Minibinder designs against a Streptomyces DUF4240 domain-containing protein

The target is a DUF4240 domain-containing protein from Streptomyces, possibly just one domain of it. All structures and binding effects described here come from prediction, and none from an experiment.

Target sequence: MEDPMLALEQRADFWDRPDGDWGDGVPEFDITREVRLKANSCYRLGSIALAREDWWFAECWLCGAMEADHPGAWFRFAALICRRGSRVFGGDGPDAYLRYLVEGAAGFGHGDAQRMRPLLEDRAVELPPFTSWEDPYYGPLILSALRSGISR

Starting design, a 77-residue minibinder: MSLEEKLEKLNSKAARKILREAKKSSSPEAINEIFVSIKDEMVEVVANSDDREEEAEVASAFFDVIDELREIVRRRR

The predicted pose of the binder on its target:
Amino acid sequence: MEDPMLALEQRADFWDRPDGDWGDGVPEFDITREVRLKANSCYRLGSIALAREDWWFAECWLCGAMEADHPGAWFRFAALICRRGSRVFGGDGPDAYLRYLVEGAAGFGHGDAQRMRPLLEDRAVELPPFTSWEDPYYGPLILSALRSGISR
Amino acid sequence: MSLEEKLEKLNSKAARKILREAKKSSSPEAINEIFVSIKDEMVEVVANSDDREEEAEVASAFFDVIDELREIVRRRR
Repeated sequence: MEDPMLALEQRADFWDRPDGDWGDGVPEFDITREVRLKANSCYRLGSIALAREDWWFAECWLCGAMEADHPGAWFRFAALICRRGSRVFGGDGPDAYLRYLVEGAAGFGHGDAQRMRPLLEDRAVELPPFTSWEDPYYGPLILSALRSGISR
Repeated sequence: MSLEEKLEKLNSKAARKILREAKKSSSPEAINEIFVSIKDEMVEVVANSDDREEEAEVASAFFDVIDELREIVRRRR
């Protein structure tokens, strides 16, 4: 039995970056590494919850990963508000919050968000085919919302 | 497979305790605290998983618990 959402999440898991440093040659867990591992777990659980439309758990877990600056979590939280509308916005409304989240993802290293930066300044941008995106599932949703506004 | 059988397969003492306490409770407030506990427990269990298949099985079992708890809340009188 295949779960397409698990396959998509596996492709998005490269932020797990276990470049051999996680416990490799280290006698005890690095506190920074432990924080990253938990953030990656929150990101994956939040992504599963998002796919299930389980909004409370998706928000809770993606926020938990965002607190550790997980770039995928910043990006997928942006996808969450595109689907639901944020329940709480900082004074400027949902489109301003979307831009804040995409800029945050870009600042923490999300490649799709980095390529979208010109849109945050209302400038045109050429984007590669979605099949080459880091997040081809949620990237199109966020792009549409940046260009046309969050659906009401 | 029944929810209880899935939880036994997980060998998770915390998950089984959570389900037992939820079945005893008729209070929505108590069940909300159980949701918070599930939220934190799932992170710990998933973070300690060694592979993605085990992780997916664990997540599925916990979401079944979440779904059952929501049904209990919906039926409360």

The binder lays its second and third helices against a mostly helical site. From helix 2, F35, I38, K39, M42, V43 and V46 cover a largely hydrophobic patch that includes target L45, W56, F57 and W61. Helix 3 adds F63 and I66. Around this patch, binder E44, R52, E55, D67 and R70 form salt bridges with target K38, D16, R44, R52 and D54, respectively. This is the first working design, and each new design is built on and compared with the working design of the moment.

Design 1. With A47→K and F63→N, the modelled interface deteriorates sharply, and no reliable pose emerges. Binder A47 only grazes target S41, whereas F63 rests against target I48, A49, R52, D54 and W61. A small polar asparagine probably cannot replace that broad aromatic surface, though the lysine may contribute too.

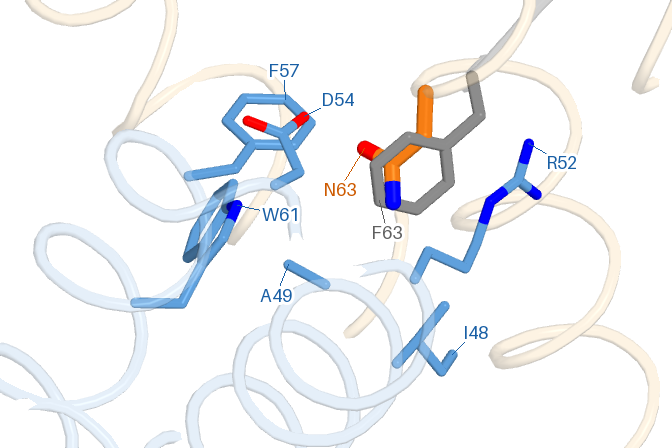
F63→N beside target I48, A49, R52, D54, F57 and W61, with the old side chain gray, the new one orange and target residues blue. Throughout, dashed lines are the polar contacts of just the one model drawn; the description keeps to bonds found in a majority of the models.

Design 2. K39→H and A59→E make the modelled interface deteriorate severely, leaving the binder's placement uncertain. Binder K39 lies along target W56, F57, C60 and W61 and has a backbone hydrogen bond with W61. Histidine may fit that space poorly, and glutamate would bring a charge beside target L45 and I48, which A59 just brushes.

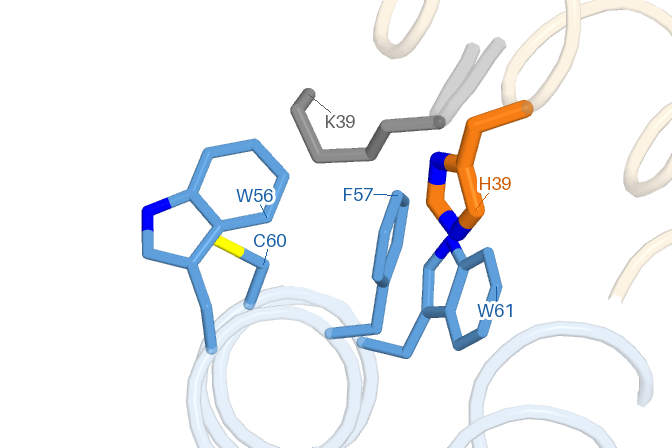
K39→H, laid onto the earlier pose, with target W56, F57, C60 and W61.

Design 3. This design combines K39→M, E55→I and A59→G, and the modelled interface deteriorates greatly. Methionine keeps the lysine's packing partners, but the hydrogen bond with target W61 goes. Isoleucine still touches target R44 but cannot form the salt bridge. Glycine may loosen helix 3, and binder I38 leaves target F57. Any of these could matter.

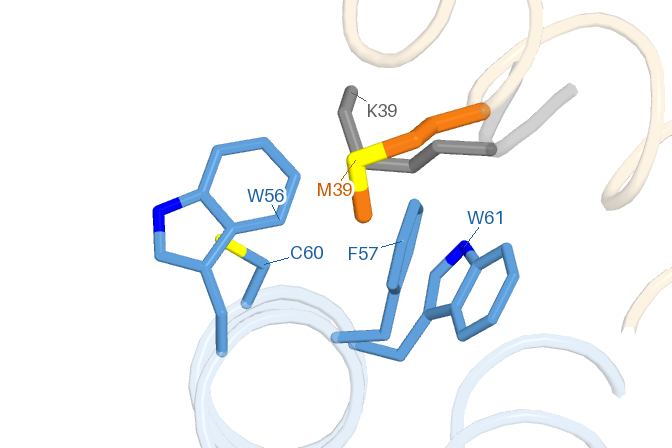
K39→M with target W56, F57, C60 and W61.

Design 4. After K39→I and R70→F, the modelled interface deteriorates markedly and the prediction settles on no trustworthy pose. Phenylalanine cannot reproduce the salt bridge from binder R70 to target D54, and branched isoleucine may sit awkwardly against the aromatic rings that K39 lies along.

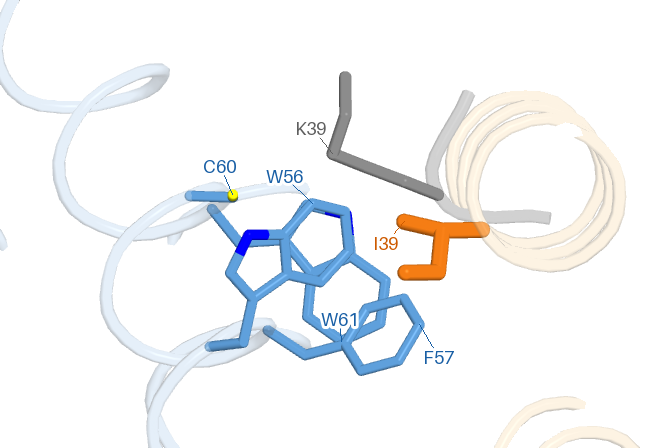
K39→I, laid onto the earlier pose, with target W56, F57, C60 and W61.

Design 5. V43→D, E44→W and A59→F bring a large deterioration in the modelled interface, with no dependable placement. Aspartate puts a charge where binder V43 meets target C42 and W61, tryptophan cannot keep the salt bridge to target K38, and phenylalanine may crowd target L45 and I48.

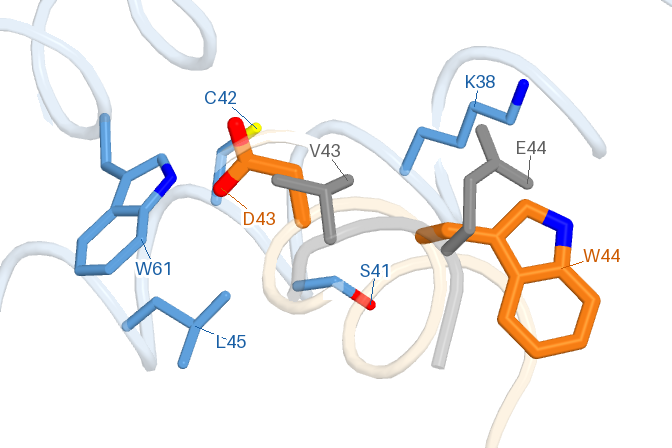
V43→D and E44→W, laid onto the earlier pose, with target K38, S41, C42, L45 and W61.

Design 6. The substitutions are K39→R, E55→K and A59→S. The modelled interface deteriorates steeply, and the pose is unresolved. Binder E55 pairs with target R44, so lysine there plausibly turns attraction into repulsion. The larger arginine by the target's aromatic patch and the polar serine by its L45 and I48 could add to the cost.

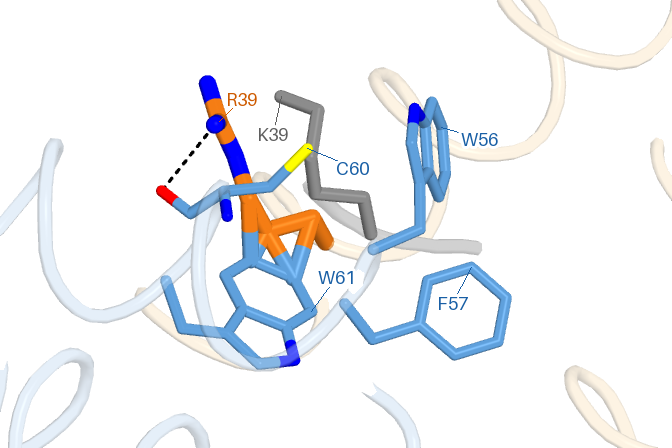
K39→R with target W56, F57, C60 and W61.

Design 7. Under V46→I and A59→L, the modelled interface deteriorates substantially. Isoleucine keeps the valine's contacts with target S41 and L45, and leucine now presses on target L45 and I48. Binder N32 reaches target W56, but binder I38 and K39 lose F57, and K39 also loses W56. The added bulk may lever the binder off the aromatic patch.

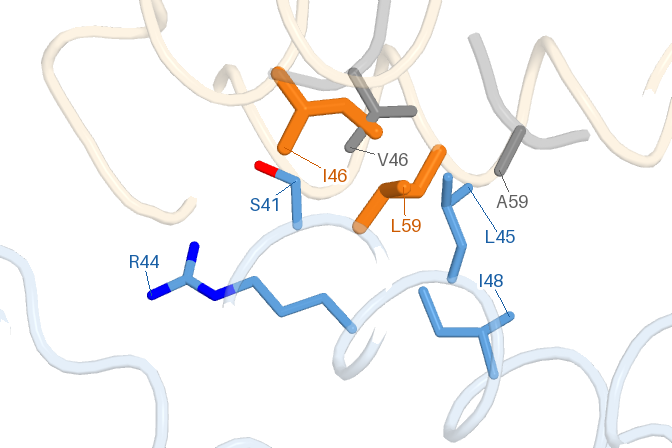
V46→I and A59→L with target S41, R44, L45 and I48.

Design 8. Pairing K39→Q with E55→A, the modelled interface deteriorates heavily and no credible pose remains. Alanine gives up the charge that pairs with target R44, while glutamine offers target W56, F57 and W61 a shorter hydrocarbon stretch than lysine does. Their effects cannot be separated.

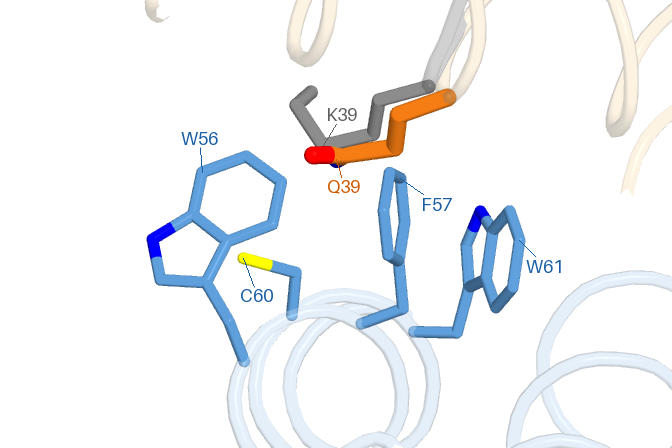
K39→Q, laid out with target W56, F57, C60 and W61.

Design 9. With A47→I and A59→H, the modelled interface again deteriorates sharply, and the binder cannot be placed with confidence. Both alanines lie just within reach of the target, A47 by its S41 and A59 by its L45 and I48. Such light contact may reflect a narrow gap with little room to fill.

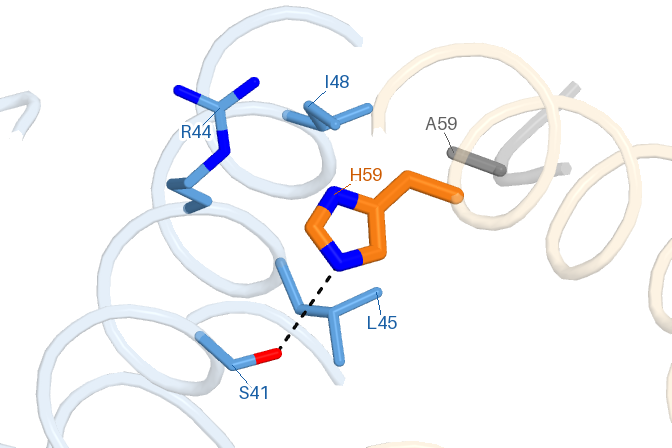
A59→H with target S41, R44, L45 and I48.

Design 10. K39→R together with F63→M causes the modelled interface to deteriorate severely. Arginine retains only target W61, without the hydrogen bond. Methionine touches target F57 but loses I48 and W61. Binder F35 and S60 gain contacts, yet binder M42 leaves target L45 and the salt bridge from binder E44 to target K38 breaks, suggesting a poorer fit across the site. The starting design remains the working design.

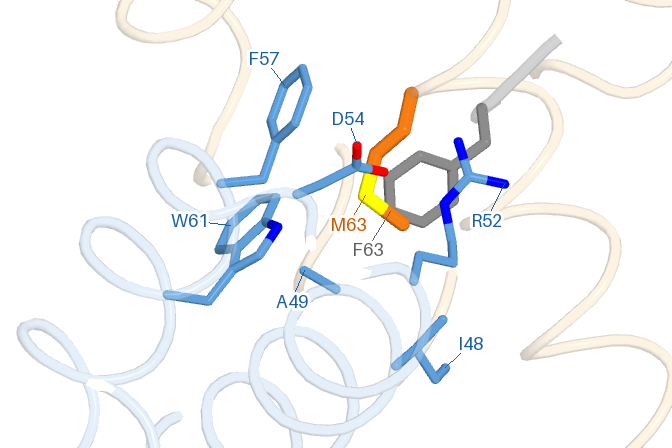
F63→M with target I48, A49, R52, D54, F57 and W61.

Design 11. Given F35→I, V36→L and R52→E, the modelled interface deteriorates. The pose shifts, and none of the new side chains holds a steady contact. Binder F35 no longer covers target F57, and I38 and K39 lose it too, while binder A56 and A59 settle on target I48. Glutamate removes a like-charge pairing with target R44, but also the salt bridge to target D16.

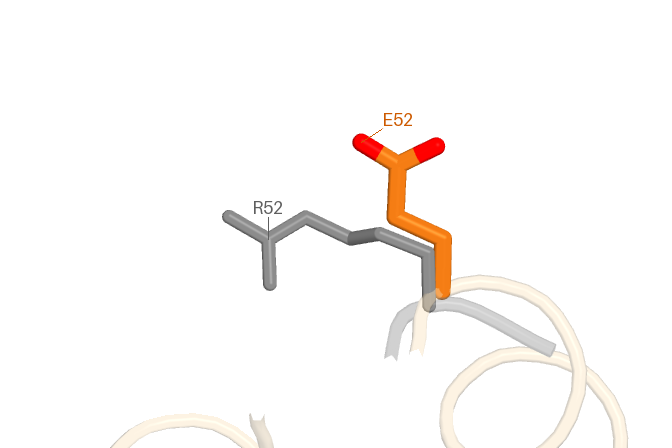
R52→E, with the old binder laid onto the new pose and no target residue near enough to draw.

Design 12. With K39→A and V65→L, the modelled interface improves. Alanine gives up target W56 and C60 but keeps F57, W61 and the backbone hydrogen bond. Binder F35 and V36 now cover target W56, and A59 rests on target I48. In exchange, binder I38 loses target F57, F63 loses I48, and D67 loses its salt bridge. The small side chain may let helix 2 seat better, though L65, which has no steady target contact, could help within the binder. This becomes the working design.

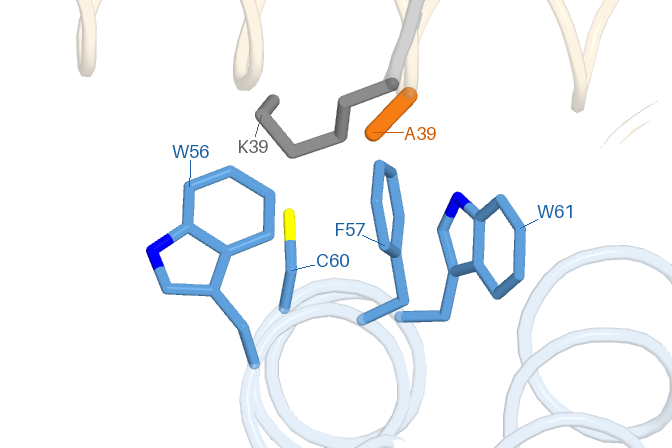
K39→A with target W56, F57, C60 and W61.

Design 13. K13→E, F35→M and S60→Q lead the modelled interface to deteriorate. Binder position 13 has no steady target contact, methionine still meets target W56, and glutamine, like serine, only skims target R52. The losses lie elsewhere: binder A59 leaves target I48, and binder F63 and R70 leave target F57. The local contacts do not reveal which substitution is responsible.

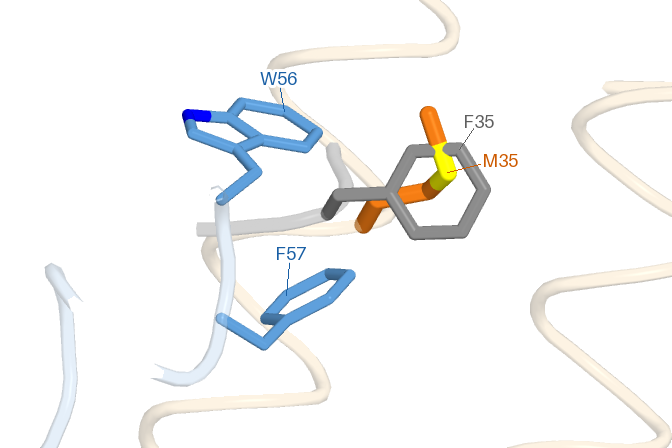
F35→M with target W56 and F57.

Design 14. On making S25→A and I66→T, the modelled interface deteriorates greatly. Binder position 25 is in a loop with no steady target contact, and threonine touches target F57 as isoleucine does. Binder F63 trades target D54 for I48. These modest changes do not explain so large a decline.

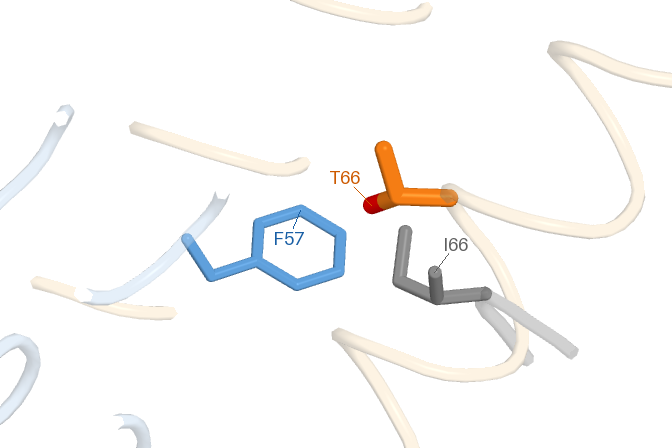
I66→T with target F57.

Design 15. This design carries K23→R, V43→A and I66→T, and the modelled interface improves. Alanine at 43 drops target C42, keeps K38 and gains a backbone hydrogen bond with S41. Binder D40 forms a salt bridge to target K38, E44 packs against that lysine, and V46 gains a backbone hydrogen bond with target R44, although A59 loses target I48. The smaller residue at 43 may let helix 2 approach more closely, but it is not tested alone. R23 makes no steady target contact. T66 stays on target F57, so threonine is evidently tolerable in this setting. All three substitutions enter the working design.

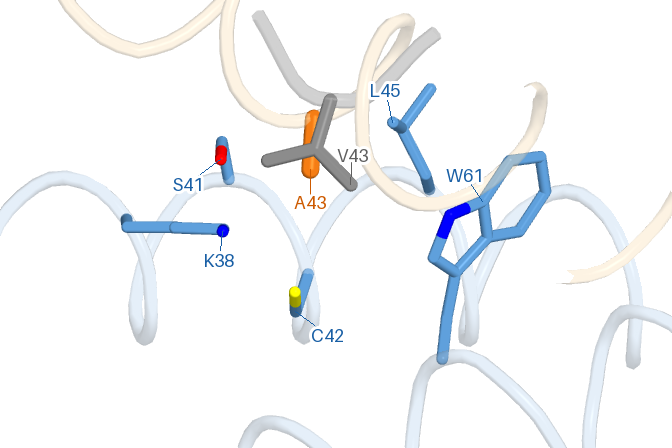
V43→A with target K38, S41, C42, L45 and W61.

Design 16. With D50→P, R52→K and E55→D, the modelled interface deteriorates markedly, and no reliable pose is found. Binder R52 lies against target D13 and R44, and binder E55 pairs with R44. Both replacements keep their charge but are shorter and may fall out of reach. Proline could also reshape the loop leading into helix 3. The working design is unchanged.

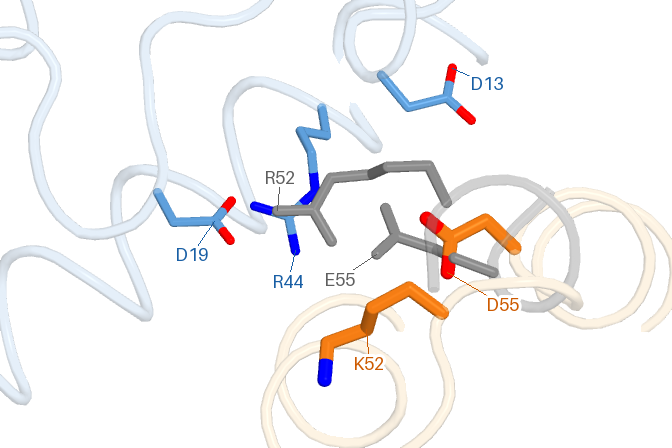
R52→K and E55→D, laid onto the earlier pose, with target D13, D19 and R44.

The best overall is design 15, carrying K23→R, K39→A, V43→A, V65→L and I66→T. Its modelled interface is greatly improved over the start and is predicted with confidence.

Final design: MSLEEKLEKLNSKAARKILREARKSSSPEAINEIFVSIADEMAEVVANSDDREEEAEVASAFFDLTDELREIVRRRR

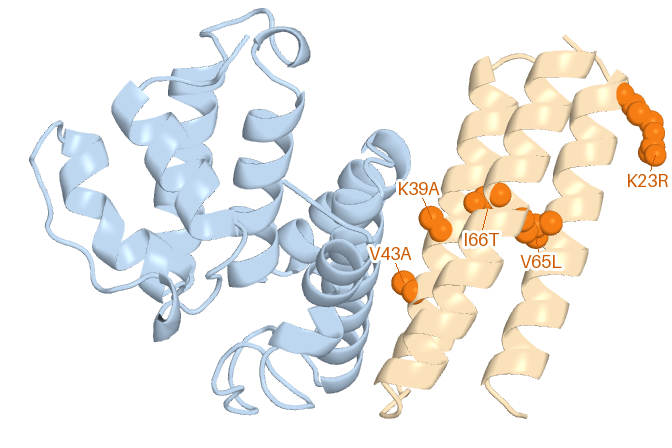
The whole final complex, with the target pale blue, the binder pale orange and side chains that differ from the start as orange spheres.

Because substitutions always come in groups, preferences at single positions are inferences. The predictions favor hydrophobic cover for the target's aromatic patch: binder F35 and V36 on W56, M42 on L45 and W61, and F62 and F63 on F57 and W61, with T66 also touching F57. Where the helices approach closely, they favor small side chains: alanine at binder 39, 43, 47 and 59, and valine at 46. Backbone hydrogen bonds with target S41, R44 and W61 accompany that fit.

At the rim, they favor complementary charges: binder D40 and E44 for target K38, E55 for target R44, D67 for target R52, and R70 for target D54, with arginine retained at binder 52. Every design that replaces F63, E55 or alanine 59, or that swaps K39 for another large residue, fares much worse in the predictions. They therefore argue against stripping aromatic cover, disturbing the rim's salt bridges, or forcing bulk into gaps that only appear empty.